# Substitutions in an antibody Fv against ribosomal protein uL30

The target was bacterial large ribosomal subunit protein uL30: MGKKVLVIKQIRSGIGRPEKHKRILKSLGFRKLNQVRVVDDVPEIRGQINKIPHLVEILEEKEVD

Starting heavy chain (HC) and light chain (LC), each numbered sequentially: VH: QVQLVQSGAEVKKPGASVKVSCKASGYTFTRYYMNWMRQAPGQGLEWMGWIDAEDGKTTYADKFQGRVTFTLDTSISTAYMELSRLRSDDTAVYYCARGLTRYPEIGFHYWGQGTLVTVSS VL: DVVMTQSPLSLPVTLGQPASISCRSSQSLLDGDDVNFLHWYLQKPGQSPQLLIYLNFLRRSGVPDRFSGSGSGTDFTLKISRVEAEDVGVYYCMQSFELPITFGQGTKLEIK

All structures and effects on binding were computational predictions, not measurements.

## HC aspartate 52 to asparagine and LC phenylalanine 97 to leucine

For this double mutant, predicted binding was about unchanged relative to the starting design, which was retained. Neither position consistently touched the target before or after. Elsewhere, HC Arg102 gained a salt bridge to target Glu57, while LC Asp31 lost its hydrogen bond to the target Val36 backbone.

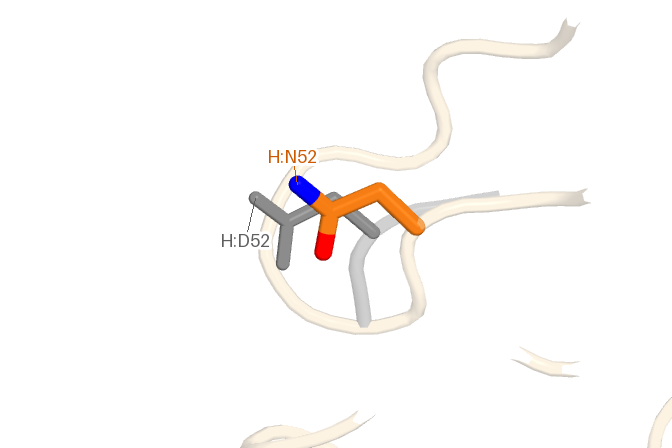
HC aspartate 52 to asparagine, with no target residue in range; close-ups show old side chains gray, new ones orange and target residues blue. The close-ups each come from a single predicted structure, whose polar contacts are dashed; the text counts only contacts that most of the models share.

## LC leucine 58 to phenylalanine

Against the target, the LC Phe58 mutant was predicted to perform far worse than the starting design. Leucine had rested against target Lys62. The mutant could not be placed reliably, so crowding by the larger ring was only a possible cause.

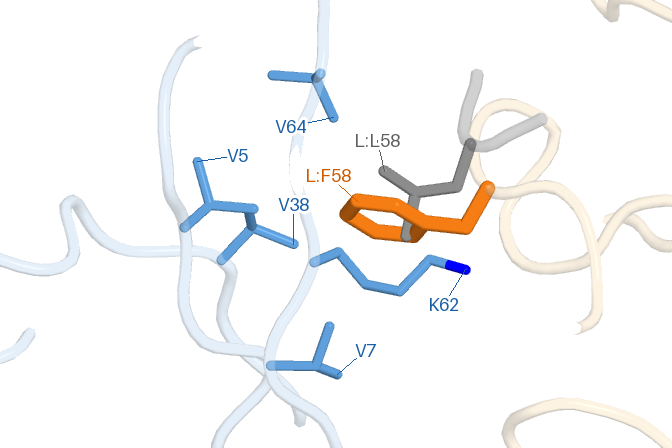
LC leucine 58 to phenylalanine, with target Val7, Lys62 and Val64.

## HC isoleucine 106 to methionine

In essence, methionine at HC 106 left predicted binding where it was, and isoleucine was kept. Contacts with target Val36 and Leu59 gave way to contacts with target Val7 and Glu60, suggesting an even trade by the more flexible side chain.

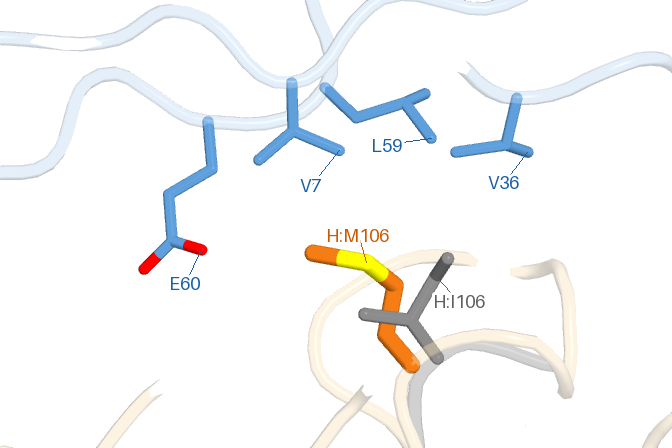
HC isoleucine 106 to methionine, with target Val7, Val36, Leu59 and Glu60.

## LC tyrosine 54 to valine and LC leucine 58 to aspartate

With the starting design as the baseline, this pair sharply lowered predicted affinity. Framework residue LC Tyr54 had hydrogen-bonded to target Glu60 and, like LC Leu58, lain against target Lys62. No dependable complex emerged. Losing the hydroxyl and ring, or adding an acid, could each have contributed.

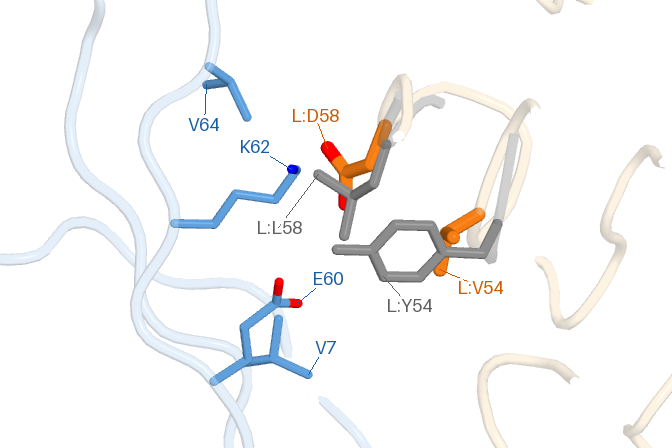
LC tyrosine 54 to valine and leucine 58 to aspartate, overlaid on the earlier pose, with target Glu60 and Lys62.

## LC leucine 58 to valine

For the LC Val58 mutant, predicted binding was greatly weakened relative to the starting design, and its placement was uncertain. Since larger and smaller hydrophobic residues both fared badly, leucine's particular shape may have suited the space beside target Lys62.

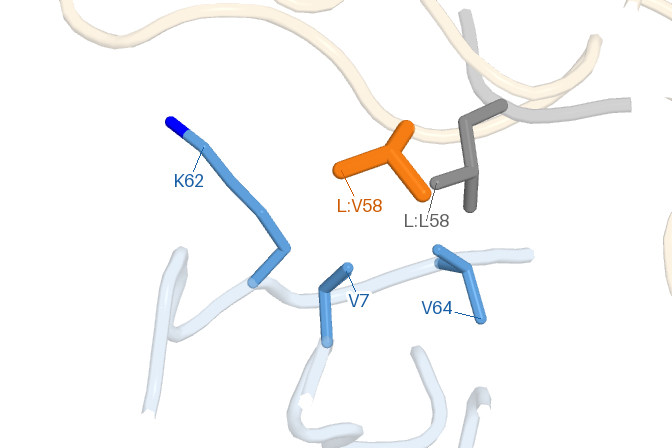
LC leucine 58 to valine, with target Val7, Lys62 and Val64.

## LC aspartate 34 to asparagine

The LC Asn34 mutant was predicted to perform better than the starting design and became the best design so far. The neutral amide gave up aspartate's salt bridge to target Arg37, but still lay against that residue and hydrogen-bonded to the target Val38 backbone. LC Asp33 took over the salt bridge, and LC Val35 gained contact with target Val38. One acid near this arginine may have suited the loop better than two.

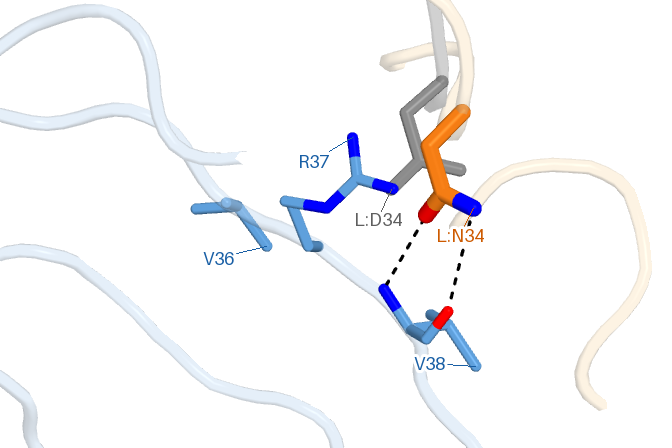
LC aspartate 34 to asparagine, with target Val36, Arg37 and Val38.

## HC tyrosine 103 to leucine and LC aspartate 31 to arginine

Together, these substitutions pushed predicted binding far below the best design so far. HC Tyr103 had contacted target Lys9, Glu57 and Leu59, hydrogen-bonding to the glutamate; leucine held no consistent contact. LC Asp31 had formed a salt bridge with target Lys32, touched target Gln35 and hydrogen-bonded to the target Val36 backbone; arginine instead put a positive charge near the lysine. LC Phe57 reached target Val64, but HC Ile106 and LC Val35 lost hydrophobic contacts. Either substitution could have driven the decline.

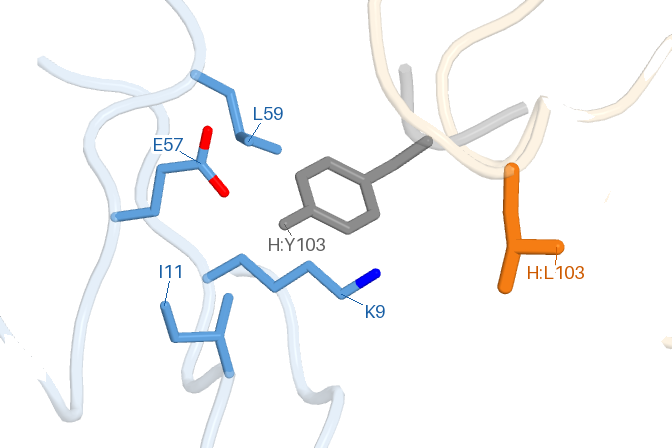
HC tyrosine 103 to leucine, with target Lys9, Glu57 and Leu59.

## LC glycine 32 to lysine

With the best design so far as the baseline, lysine at LC 32 greatly lowered predicted affinity. Glycine had only grazed target Arg31 and Gln35. A long, positive side chain could have been crowded or repelled there, although the complex was too uncertain to tell.

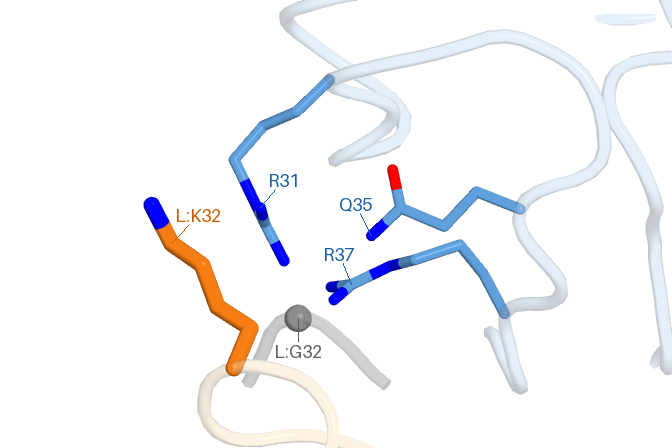
LC glycine 32 to lysine, with target Arg31, Gln35 and Arg37.

## LC asparagine 34 to aspartate and LC phenylalanine 37 to tyrosine

For this pair, computed binding was weakened relative to the best design so far. LC Asp34 regained the salt bridge to target Arg37 but lost the hydrogen bond to target Val38. LC Tyr37 preserved the ring contact with target Val36 and added a hydrogen bond to its backbone, while HC Tyr103 disengaged from target Glu57 and Leu59. Aspartate had already ranked below asparagine, leaving tyrosine's own effect unresolved.

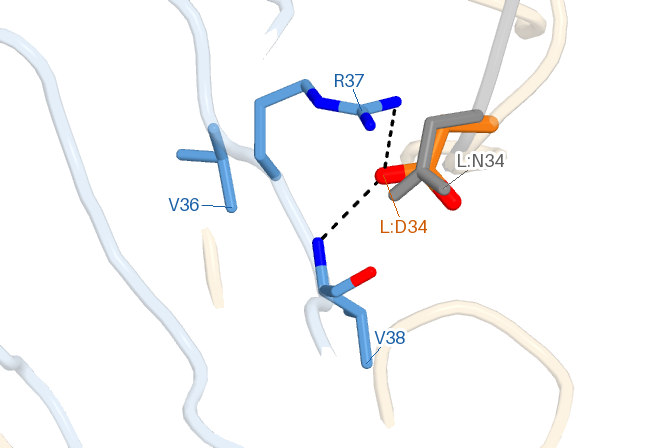
LC asparagine 34 to aspartate, with target Val36, Arg37 and Val38.

## LC asparagine 34 to glutamate

The LC Glu34 mutant was predicted to perform far worse than the best design so far. Glutamate formed a salt bridge with target Arg37 but lost asparagine's packing there and its hydrogen bond to target Val38. LC Asp33 lost its own salt bridge, and LC Asp31 released target Gln35 and Val36. The longer acid apparently disturbed the loop's fit.

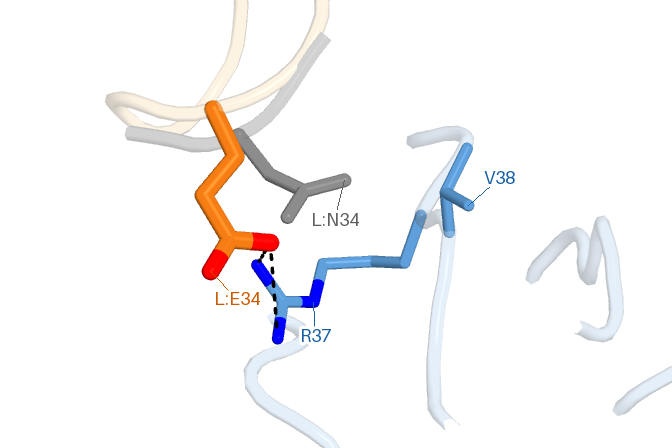
LC asparagine 34 to glutamate, with target Arg37 and Val38.

## HC tyrosine 103 to alanine

Alanine at HC 103 pushed predicted binding steeply downward from the best design so far. It merely brushed target Lys9, forfeiting tyrosine's contacts with target Glu57 and Leu59. LC Asp31 and Val35 also lost their hold on target Val36, suggesting that the tyrosine helped seat both chains.

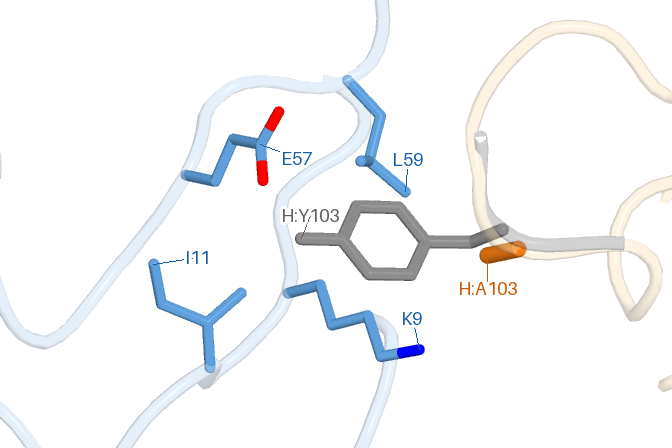
HC tyrosine 103 to alanine, with target Lys9, Glu57 and Leu59.

## HC threonine 101 to isoleucine and LC arginine 59 to histidine

Compared with the best design so far, this pair greatly lowered expected affinity. HC Thr101 had touched target Leu59, while LC Arg59 had made a backbone hydrogen bond to target Lys62 and a salt bridge to target Asp65. Shorter, mostly neutral histidine would probably sacrifice that bridge, but no reliable complex was obtained and neither substitution was tested alone.

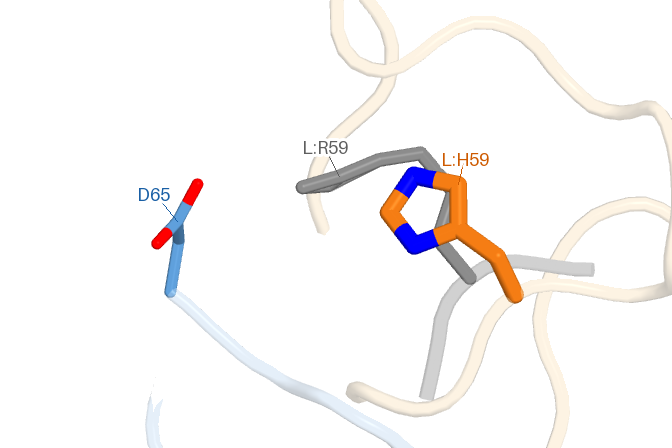
LC arginine 59 to histidine, with target Asp65.

## LC leucine 55 to tyrosine

For the LC Tyr55 mutant, predicted binding was much weaker than for the best design so far. Leucine had lightly touched target Val7 and Val38. The mutant's position was unresolved, though a bulky ring with a polar tip may have fitted poorly beside these valines.

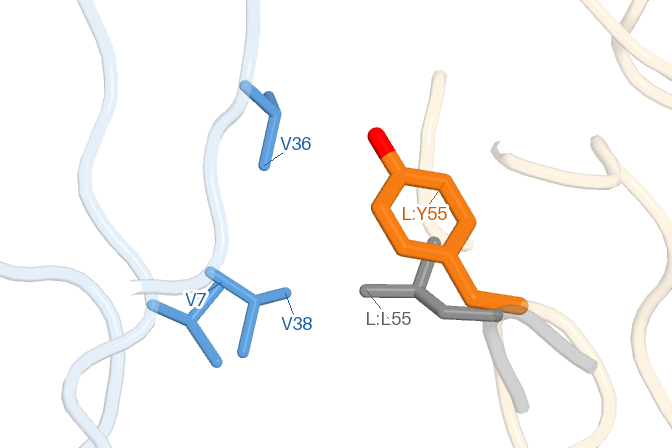
LC leucine 55 to tyrosine, with target Val7, Val36 and Val38.

## HC methionine 34 to isoleucine and LC aspartate 31 to glutamate

This mutant was predicted to perform better than the best design so far, and both substitutions were carried forward. Neither residue at HC 34 consistently touched the target. LC Glu31 kept the contact with target Gln35 and the hydrogen bond to target Val36, but not the salt bridge to target Lys32. LC Gly32 gained a backbone hydrogen bond to target Arg37, and LC Phe57 reached target Val64, while LC Asp33 lost its salt bridge and LC Val35 left target Val36. The loop may have settled more favorably, but neither substitution could be credited alone.

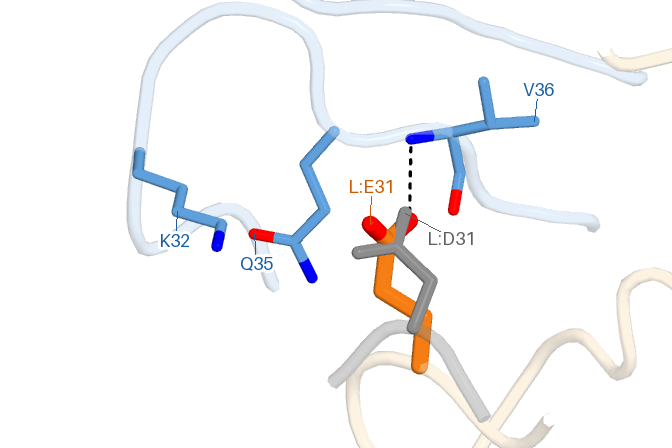
LC aspartate 31 to glutamate, with target Lys32, Gln35 and Val36.

## LC isoleucine 101 to tyrosine

Tyrosine at LC 101 pushed predicted binding above the best design so far and was carried forward. Neither side chain made lasting contact with the target, and LC Phe57 lost touch with target Val64. The contacts did not explain the gain.

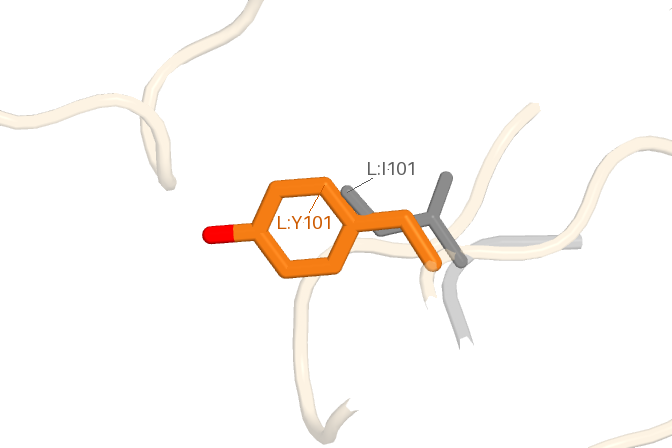
LC isoleucine 101 to tyrosine, with no target residue near enough to draw.

## LC glycine 32 to alanine and LC phenylalanine 57 to tryptophan

With the best design so far as the baseline, this pair kept predicted affinity about level and was not adopted. LC Ala32 retained the backbone hydrogen bond to target Arg37 and added contact with target Arg31. LC Trp57 still touched target Val38 and also reached target Val64. LC Val35 exchanged target Val38 for Val36. The added packing brought no evident benefit.

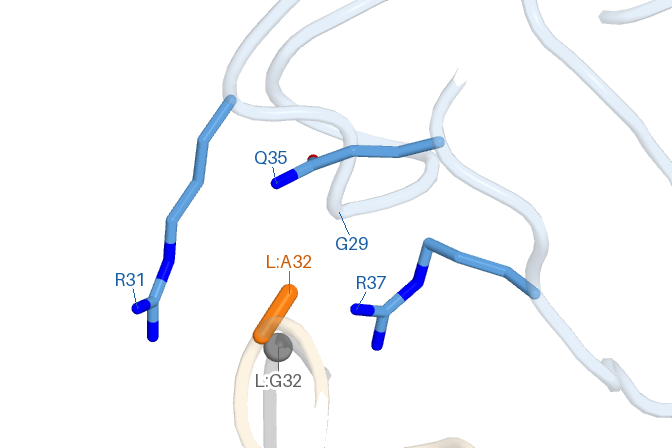
LC glycine 32 to alanine, with target Arg31, Gln35 and Arg37.

## Final design and target preferences

The best design overall carried HC Ile34 and LC Glu31, Asn34 and Tyr101. Its interface was confidently modelled, and its predicted binding was far better than the starting design's.

Final sequences: VH: QVQLVQSGAEVKKPGASVKVSCKASGYTFTRYYINWMRQAPGQGLEWMGWIDAEDGKTTYADKFQGRVTFTLDTSISTAYMELSRLRSDDTAVYYCARGLTRYPEIGFHYWGQGTLVTVSS VL: DVVMTQSPLSLPVTLGQPASISCRSSQSLLEGDNVNFLHWYLQKPGQSPQLLIYLNFLRRSGVPDRFSGSGSGTDFTLKISRVEAEDVGVYYCMQSFELPYTFGQGTKLEIK

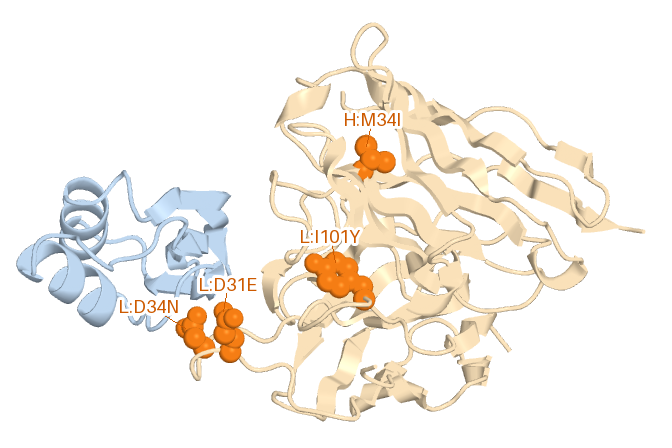
The final complex, with the target pale blue, the binder pale orange and side chains differing from the start as orange spheres.

The predictions favored an LC loop hydrogen-bonded along target Val36 to Val38, with an acid at LC 31, a small residue at LC 32 and neutral asparagine at LC 34. Hydrophobic LC Val35, Phe37 and Phe57 covered the same strand. They also favored tyrosine at HC 103, spanning target Lys9, Glu57 and Leu59. HC Glu105, LC Tyr54 and LC Arg59 supplied polar partners for target Lys9, Glu60 and Asp65, respectively, though their individual value was untested. Leucine was preferred at LC 55 and 58, and tyrosine at LC 101, although none made firm contact in the final complex.

The predictions disfavored smaller aliphatic residues at HC 103, lysine at LC 32 and possibly arginine at LC 31. They also disfavored acids at LC 34, especially glutamate, even though both formed a salt bridge with target Arg37.